# Reshaping a minibinder for a Bacillota DNA-binding protein

The starting design is an 87-residue minibinder with three helices, set against a DNA-binding protein from Bacillota.

Target sequence, possibly a single domain: MEINTKAIGQRIREEREKLELSREEFAEILGLSDYYVGQLERGERQMSLPVLVNIAQCLHVSLDYLIFGSTPFEPSGVQENISFYNFLQNLDPELLSLLSKCSHDELELFKKLIKTILPYLGKKPVP

Starting design: PPVPSRRARRRGRRAFRRNRPRFRRALRREVRGEEPEEPEEEDDEIVLLGAIAARIALLLPGLDPETPEALELAEPVGERAFILFRR

Predicted complex (target, then binder):
Amino acid sequence: MEINTKAIGQRIREEREKLELSREEFAEILGLSDYYVGQLERGERQMSLPVLVNIAQCLHVSLDYLIFGSTPFEPSGVQENISFYNFLQNLDPELLSLLSKCSHDELELFKKLIKTILPYLGKKPVP
Amino acid sequence: PPVPSRRARRRGRRAFRRNRPRFRRALRREVRGEEPEEPEEEDDEIVLLGAIAARIALLLPGLDPETPEALELAEPVGERAFILFRR
């Protein structure tokens, strides 16, 4: 299987933008320069495994998704289907109930709050 | 929704810097379980939201929430709140 650095960079950019996270903020969180992050997103530079892991953690996506995209596995995608099914089975009914009570404006507030926090929830307490 | 513009980000950062002492006070109250101060201005609401966001962000690292290390994590969250919530 061939690694497509340009596609990886594009998925990184897309997921960053979904969080309304600027390249500057993203670079600050990762401990990288804005210029270097730009190179990564354009596929102009290879990244080390630790950098890729930090990106995945910050954006709350899997390494498999970043490397291979939405359907990265061979025809034996049974495992991927099982993972999606397990996600649906584990969705918190209490959370869904609370969200269903929210108005549109309240949901927008919660979405912004989540986007504010989420890039920082993946940070590890490493020495 | 698009990433906030460079101009909007600069405005948010300036607003956060003006409100940093109030943000730090609000965060300390959140960490200690004290009642929040009543907001008097629009920026006060963003300060409270930012402090709540920062308090949540501190739950995972295992840091003492009153250390400089925890504050280093918390302040960018507060700043980002001003970027995302400010009109």
């Amino acid at each position: 299987m061939e690694i497509n650095t340009k596609a990886i960079g594009q998925r990184i950019r897309e997921e960053r933008e979904k969080l309304e996270l600027s390249r500057e903020e993203f670079a600050e969180i990762l401990g990288l320069s804005d210029y270097y992050v730009g190179q990564l997103e354009r596929g102009e530079r290879q990244m080390s495994l630790p950098v890729l892991v930090n990106i995945a953690q910050c954006l709350h996506v899997s390494l498999d998704y970043l490397i291979f995209g939405s359907t990265p596995f061979e025809p034996s995608g049974v495992q991927e289907n099982i993972s999606f099914y397990n996600f649906l089975q584990n969705l918190d009914p209490e959370l869904l109930s609370l969200l269903s009570k929210c108005s549109h404006d309240e949901l927008e507030l919660f979405k912004k709050l989540i986007k504010t926090i989420l890039p920082y929830l993946g940070k590890k307490p490493v020495p | 929704p698009p990433v906030p513009s460079r101009r909007a980000r600069r405005r948010g950062r300036r607003a956060f810097r003006r409100n940093r002492p109030r943000f730090r006070r609000a965060l300390r109250r959140e960490v200690r379980g004290e009642e929040p101060e009543e907001p008097e201005e629009e920026d006060d609401e963003i300060v409270l939201l930012g402090a709540i966001a920062a308090r949540i962000a501190l739950l995972l690292p295992g840091l003492d929430p009153e250390t400089p290390e925890a504050l280093e994590l918390a302040e960018p969250v507060g700043e980002r709140a001003f970027i995302l919530f400010r009109r």

The binder's opening loop and first helix meet the target's acidic stretch around E20 and E24. Its other helices cover a largely hydrophobic surface, from target L109 to P125. Binder R80 spans both regions, pairing with target E25 and hydrogen bonding to the target backbone.

All structures here are model-generated, and binding effects are predicted from them, not measured.

## Round 1: V to S at position 77, L to A at position 84

What do smaller side chains do in helix 3?

Result: Computed binding drops sharply, so the starting design stays. Binder V77 originally rests on target Y120, and binder L84 on target E20, K115 and T116. The variant cannot be placed reliably, so lost hydrophobic contact is only a plausible cause.

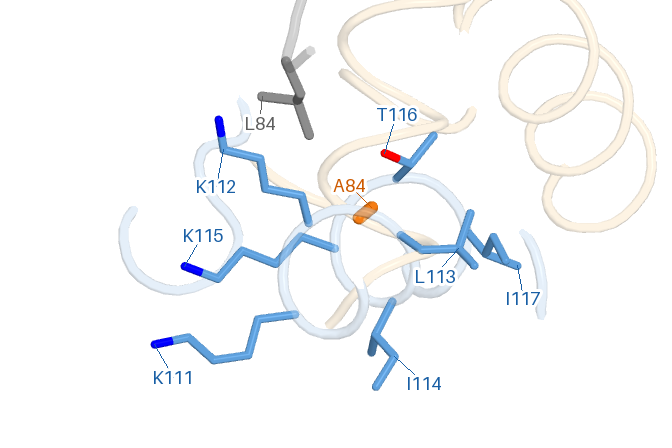
L to A at position 84, overlaid on the earlier pose, with the old side chain gray, the new orange and target K111 through I117 blue. Throughout, dashed lines are the polar contacts of just the one model drawn; some don't hold up in repeat predictions, and the text doesn't count them.

## Round 2: P to G at position 1, P to W at position 61

What if prolines in the opening loop and helix 2 are replaced?

Result: The modelled interaction gets stronger, and both replacements carry forward. Position 1 only grazes the target either way. Binder W61 keeps proline's contact with target P125, adds Y120 and K124, and hydrogen bonds to the Y120 backbone. Its broad ring is the likelier contributor, though neither replacement is tested alone.

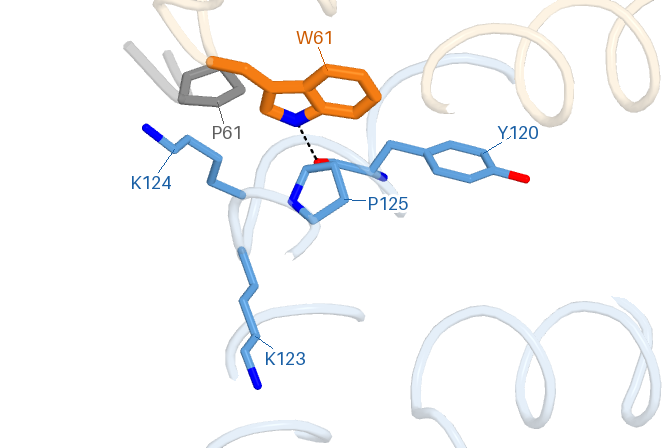
P to W at position 61, with target Y120, K124 and P125.

## Round 3: V to Y at position 3, F to W at position 85

How do larger aromatics fare in the opening loop and helix 3?

Result: This is a poorer predicted binder than the best design so far, and is dropped. Binder Y3 loses target L21 and S22, while binder W85 trades target L109 and L113 for K115 and a hydrogen bond to T116. Binder R13's salt bridge to target E24 also disappears.

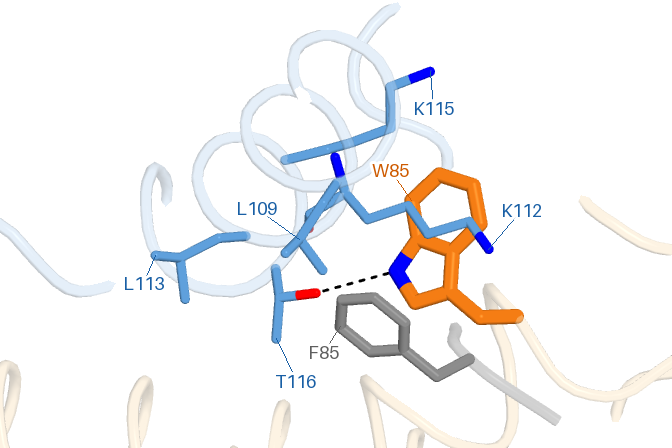
F to W at position 85, with target L109, L113, K115 and T116.

## Round 4: R to E at position 13, R to P at position 80

What follows from replacing arginines in helices 1 and 3?

Result: Computed binding goes far down, and neither replacement stays. No dependable pose emerges. The arginines' salt bridges to target E24 and E25 become impossible; glutamate may also repel this acidic patch, and proline may distort the helix.

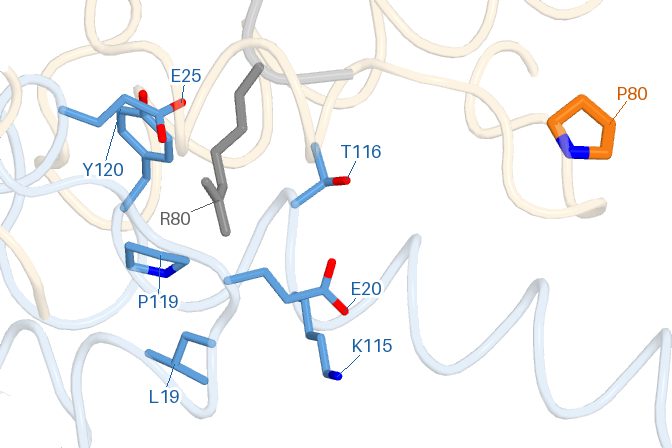
R to P at position 80, overlaid on the earlier pose, with target L19, E20, E25, K115 and T116.

## Round 5: W to A at position 61, L to R at position 84

What if helix 2 loses a ring while helix 3 gains a charge?

Result: The modelled interaction weakens, and the pair is discarded. Binder R84 gains a salt bridge to target E20 and a hydrogen bond to T116, but binder A61 makes no lasting contact. Losing tryptophan's hold may outweigh those gains.

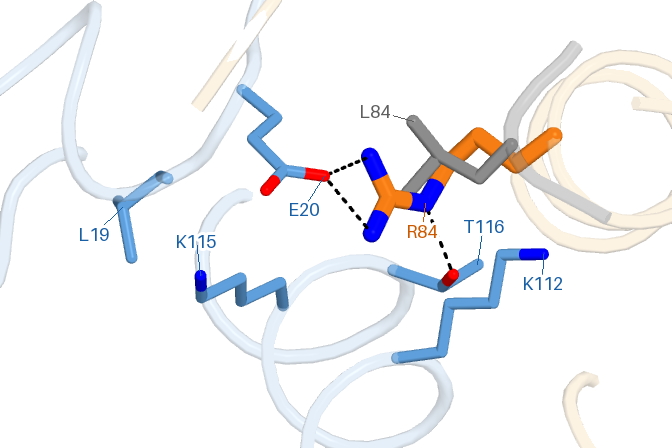
L to R at position 84, with target E20, K112 and T116.

## Round 6: W to Y at position 61, V to L at position 77

How does the region around target Y120 respond?

Result: Computed binding goes down, so neither is kept. Binder L77 adds target T116 and I117. Binder Y61 makes additional backbone hydrogen bonds but lets go of target K124 and P125, which may matter more.

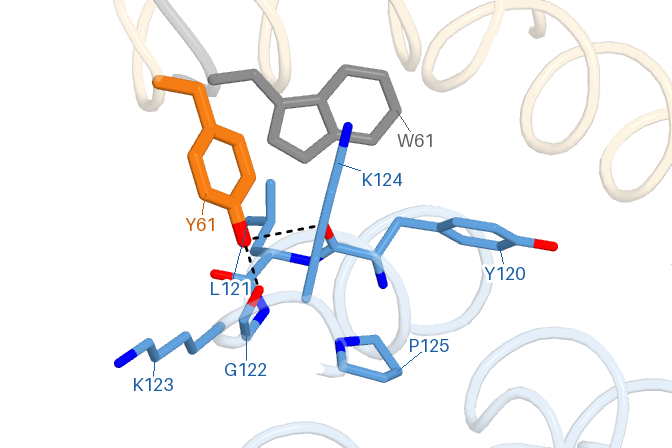
W to Y at position 61, with target Y120 through P125.

## Round 7: L to F at position 60

What does another ring in helix 2 do?

Result: It makes a better predicted binder, and F60 carries forward. Both side chains lean on target L121. The larger ring may cover that leucine more fully, but no new contact explains the gain.

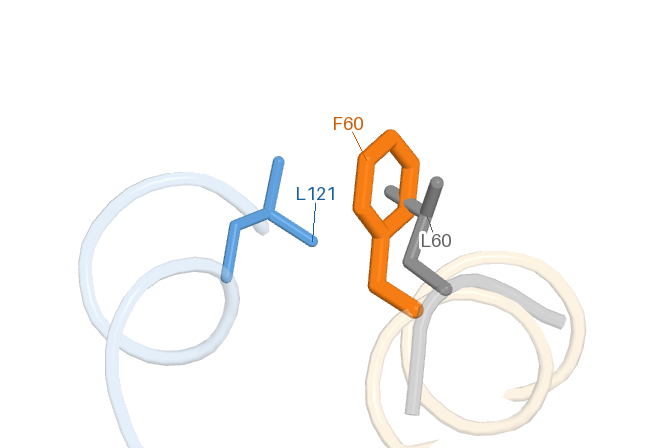
L to F at position 60, with target L121.

## Round 8: A to Y at position 81, L to Q at position 84

How do added bulk and polarity affect helix 3?

Result: The modelled interaction gets much weaker, and both are dropped. Where alanine only brushes target T116, binder Y81 presses against target K112, L113 and T116. Binder Q84 exchanges leucine's contacts on that helix for a hydrogen bond to target E20. Contacts shift in the binder's opening loop too, suggesting a disturbed fit.

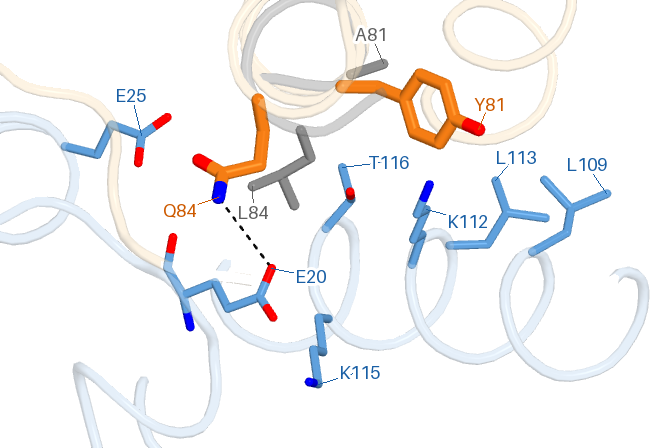
A to Y at position 81 and L to Q at position 84, with target E20, K112, L113 and T116.

## Round 9: R to P at position 9

What does proline do in helix 1?

Result: Computed binding falls, so R9 stays. Arginine touches target S22 and pairs with E24, whereas proline only skims S22. Binder V3 also loses most of its contacts, perhaps because proline shifts the neighboring loop.

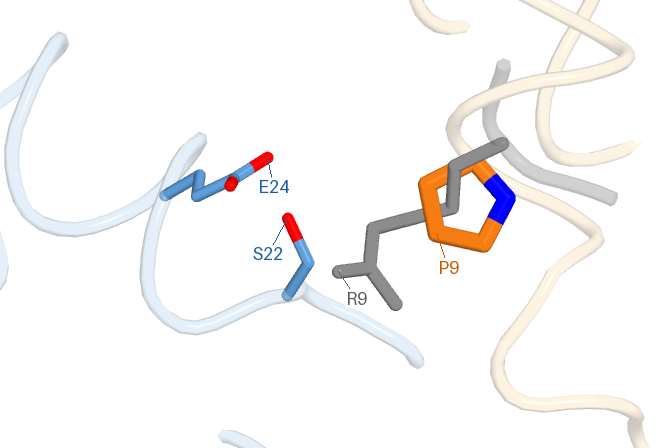
R to P at position 9, with target S22 and E24.

## Round 10: P to I at position 2

Does a branched side chain near the binder's tip matter?

Result: Computed binding is essentially unchanged, and P2 stays. Either residue scarcely reaches target E20, which probably explains the indifference.

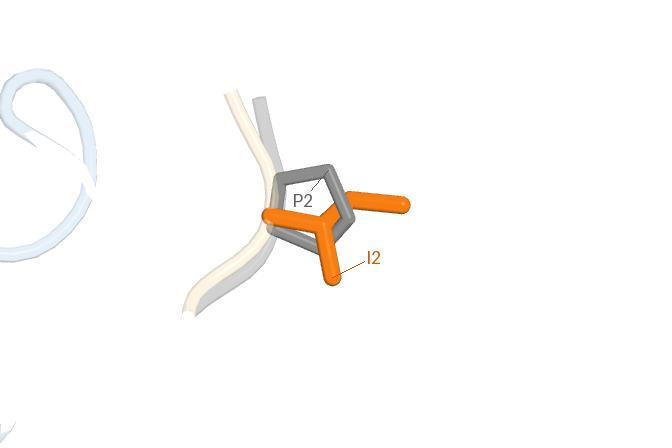
P to I at position 2, with no target residue near enough to draw.

## Round 11: A to V at position 57, P to K at position 76

What if helix 2 gains bulk and helix 3 a positive charge?

Result: Computed binding goes up, and both join the best design so far. Binder V57 nestles against target I117 and Y120, where alanine merely grazes L121. Position 76 switches from touching target Y120 to a salt bridge with E28. Both suit their surroundings chemically, and the credit cannot be divided.

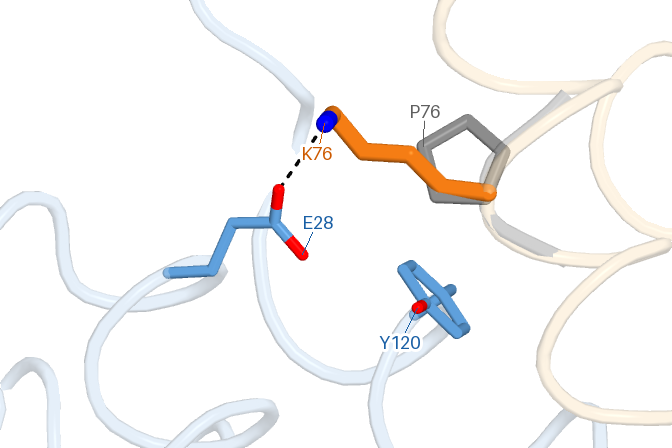
P to K at position 76, with target E28 and Y120.

## Round 12: A to N at position 81, F to V at position 85

How sensitive is the far end of helix 3?

Result: The modelled interaction holds about level, and neither is adopted. Position 81 still hardly meets target T116. Binder V85 gives up phenylalanine's close contact with target L109 and K112, suggesting that the ring is dispensable, unless asparagine compensates.

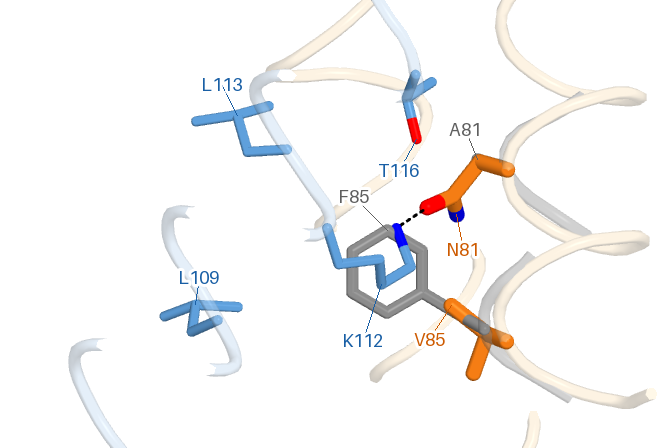
A to N at position 81 and F to V at position 85, with target L109, K112 and T116.

## Round 13: V to W at position 57, W to Q at position 61

What if tryptophan moves one turn along helix 2?

Result: The variant is a far poorer predicted binder and is set aside. Binder W57 adds target L121 and a hydrogen bond to the Y120 backbone. Binder Q61 retains its own such bond but loses the spread across target L121 through P125, which the relocated ring apparently cannot replace.

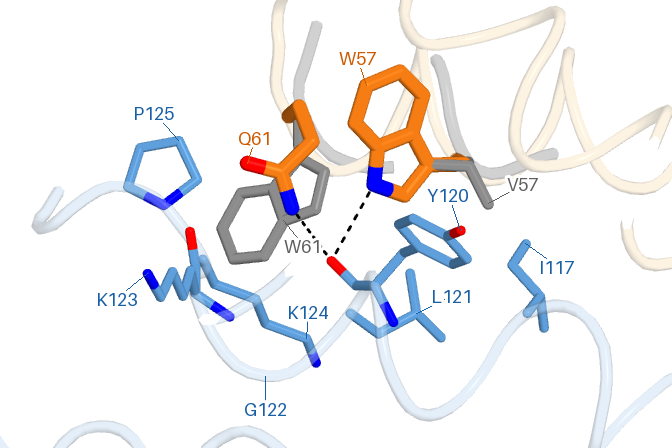
V to W at position 57 and W to Q at position 61, with target I117 and Y120 through P125.

## Round 14: V to P at position 3, L to K at position 73

How do the opening loop and helix 3 take these replacements?

Result: Computed binding falls steeply, and both are discarded. Binder P3 loses target E20 and S22. Leucine at 73 lies against target Y120 and P125, while lysine just brushes Y120, perhaps because its charge suits those rings poorly.

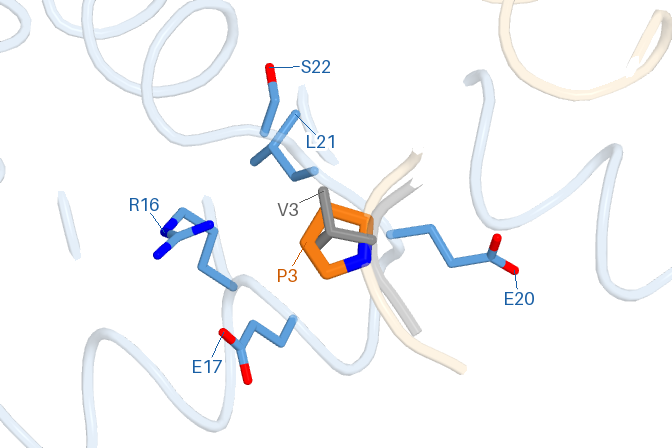
V to P at position 3, with target E17, E20, L21 and S22.

## Round 15: F to L at position 60, W to T at position 61

What happens without the neighboring rings in helix 2?

Result: The modelled interaction gets weaker, so both rings stay. Binder L60 still meets target L121, but binder T61 hardly reaches the target. Either could contribute, since position 60 reverses round 7.

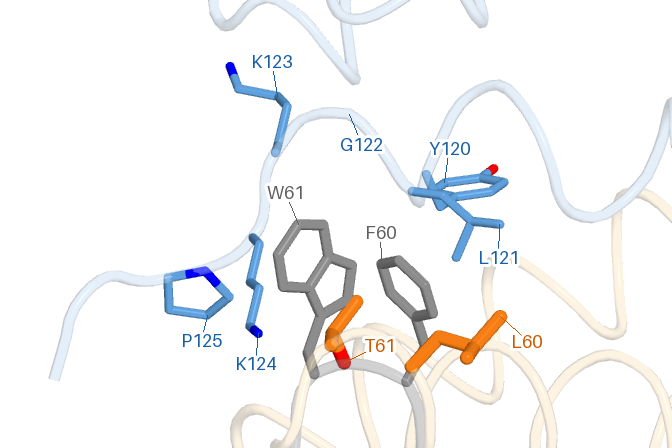
F to L at position 60 and W to T at position 61, with target Y120 through P125.

## Round 16: W to Y at position 61

How does tyrosine compare when nothing else changes?

Result: It gives a poorer predicted binder, and W61 stays. Tyrosine covers much the same target stretch and adds hydrogen bonds to the backbone of L121 and K123. The contacts do not explain the decline, though tryptophan's larger surface may fit better.

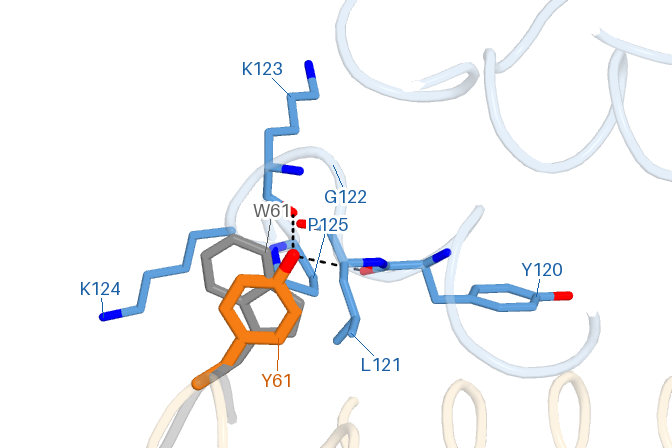
W to Y at position 61, with target Y120 through P125.

## The resulting design

The best design comes from round 11 and is a far better predicted binder than the start, with a confidently modelled interface. It carries P to G at position 1, A to V at position 57, L to F at position 60, P to W at position 61 and P to K at position 76.

Final sequence: GPVPSRRARRRGRRAFRRNRPRFRRALRREVRGEEPEEPEEEDDEIVLLGAIAARIVLLFWGLDPETPEALELAEKVGERAFILFRR

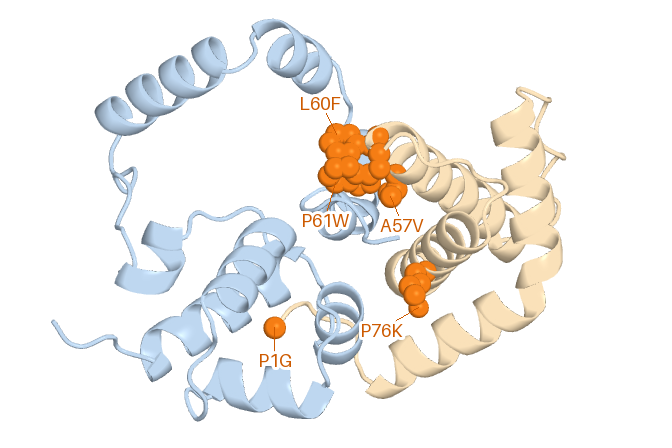
The final complex, with the target pale blue, the binder pale orange and changed side chains as orange spheres.

## What this target wants

The predictions favor hydrophobic cover from target I117 to P125. Tryptophan at binder position 61 and phenylalanine at 60 have the clearest support, with binder V57, L73 and V77 completing that surface. Binder L84 covers target K115 and T116.

Facing the target's acidic E24, E25 and E28, the favored design places positive side chains: binder R13, R80 and K76, respectively. Binder V3 and R9 hold the area around target S22. Most of this evidence comes from paired replacements.

The predictions argue against proline at binder position 9 and smaller residues at 61, and less directly against proline at 3 or 80 and polar residues at 73, 77 or 84. Extra hydrogen bonds alone do not ensure stronger predicted binding, so avoid trading hydrophobic contact to gain them.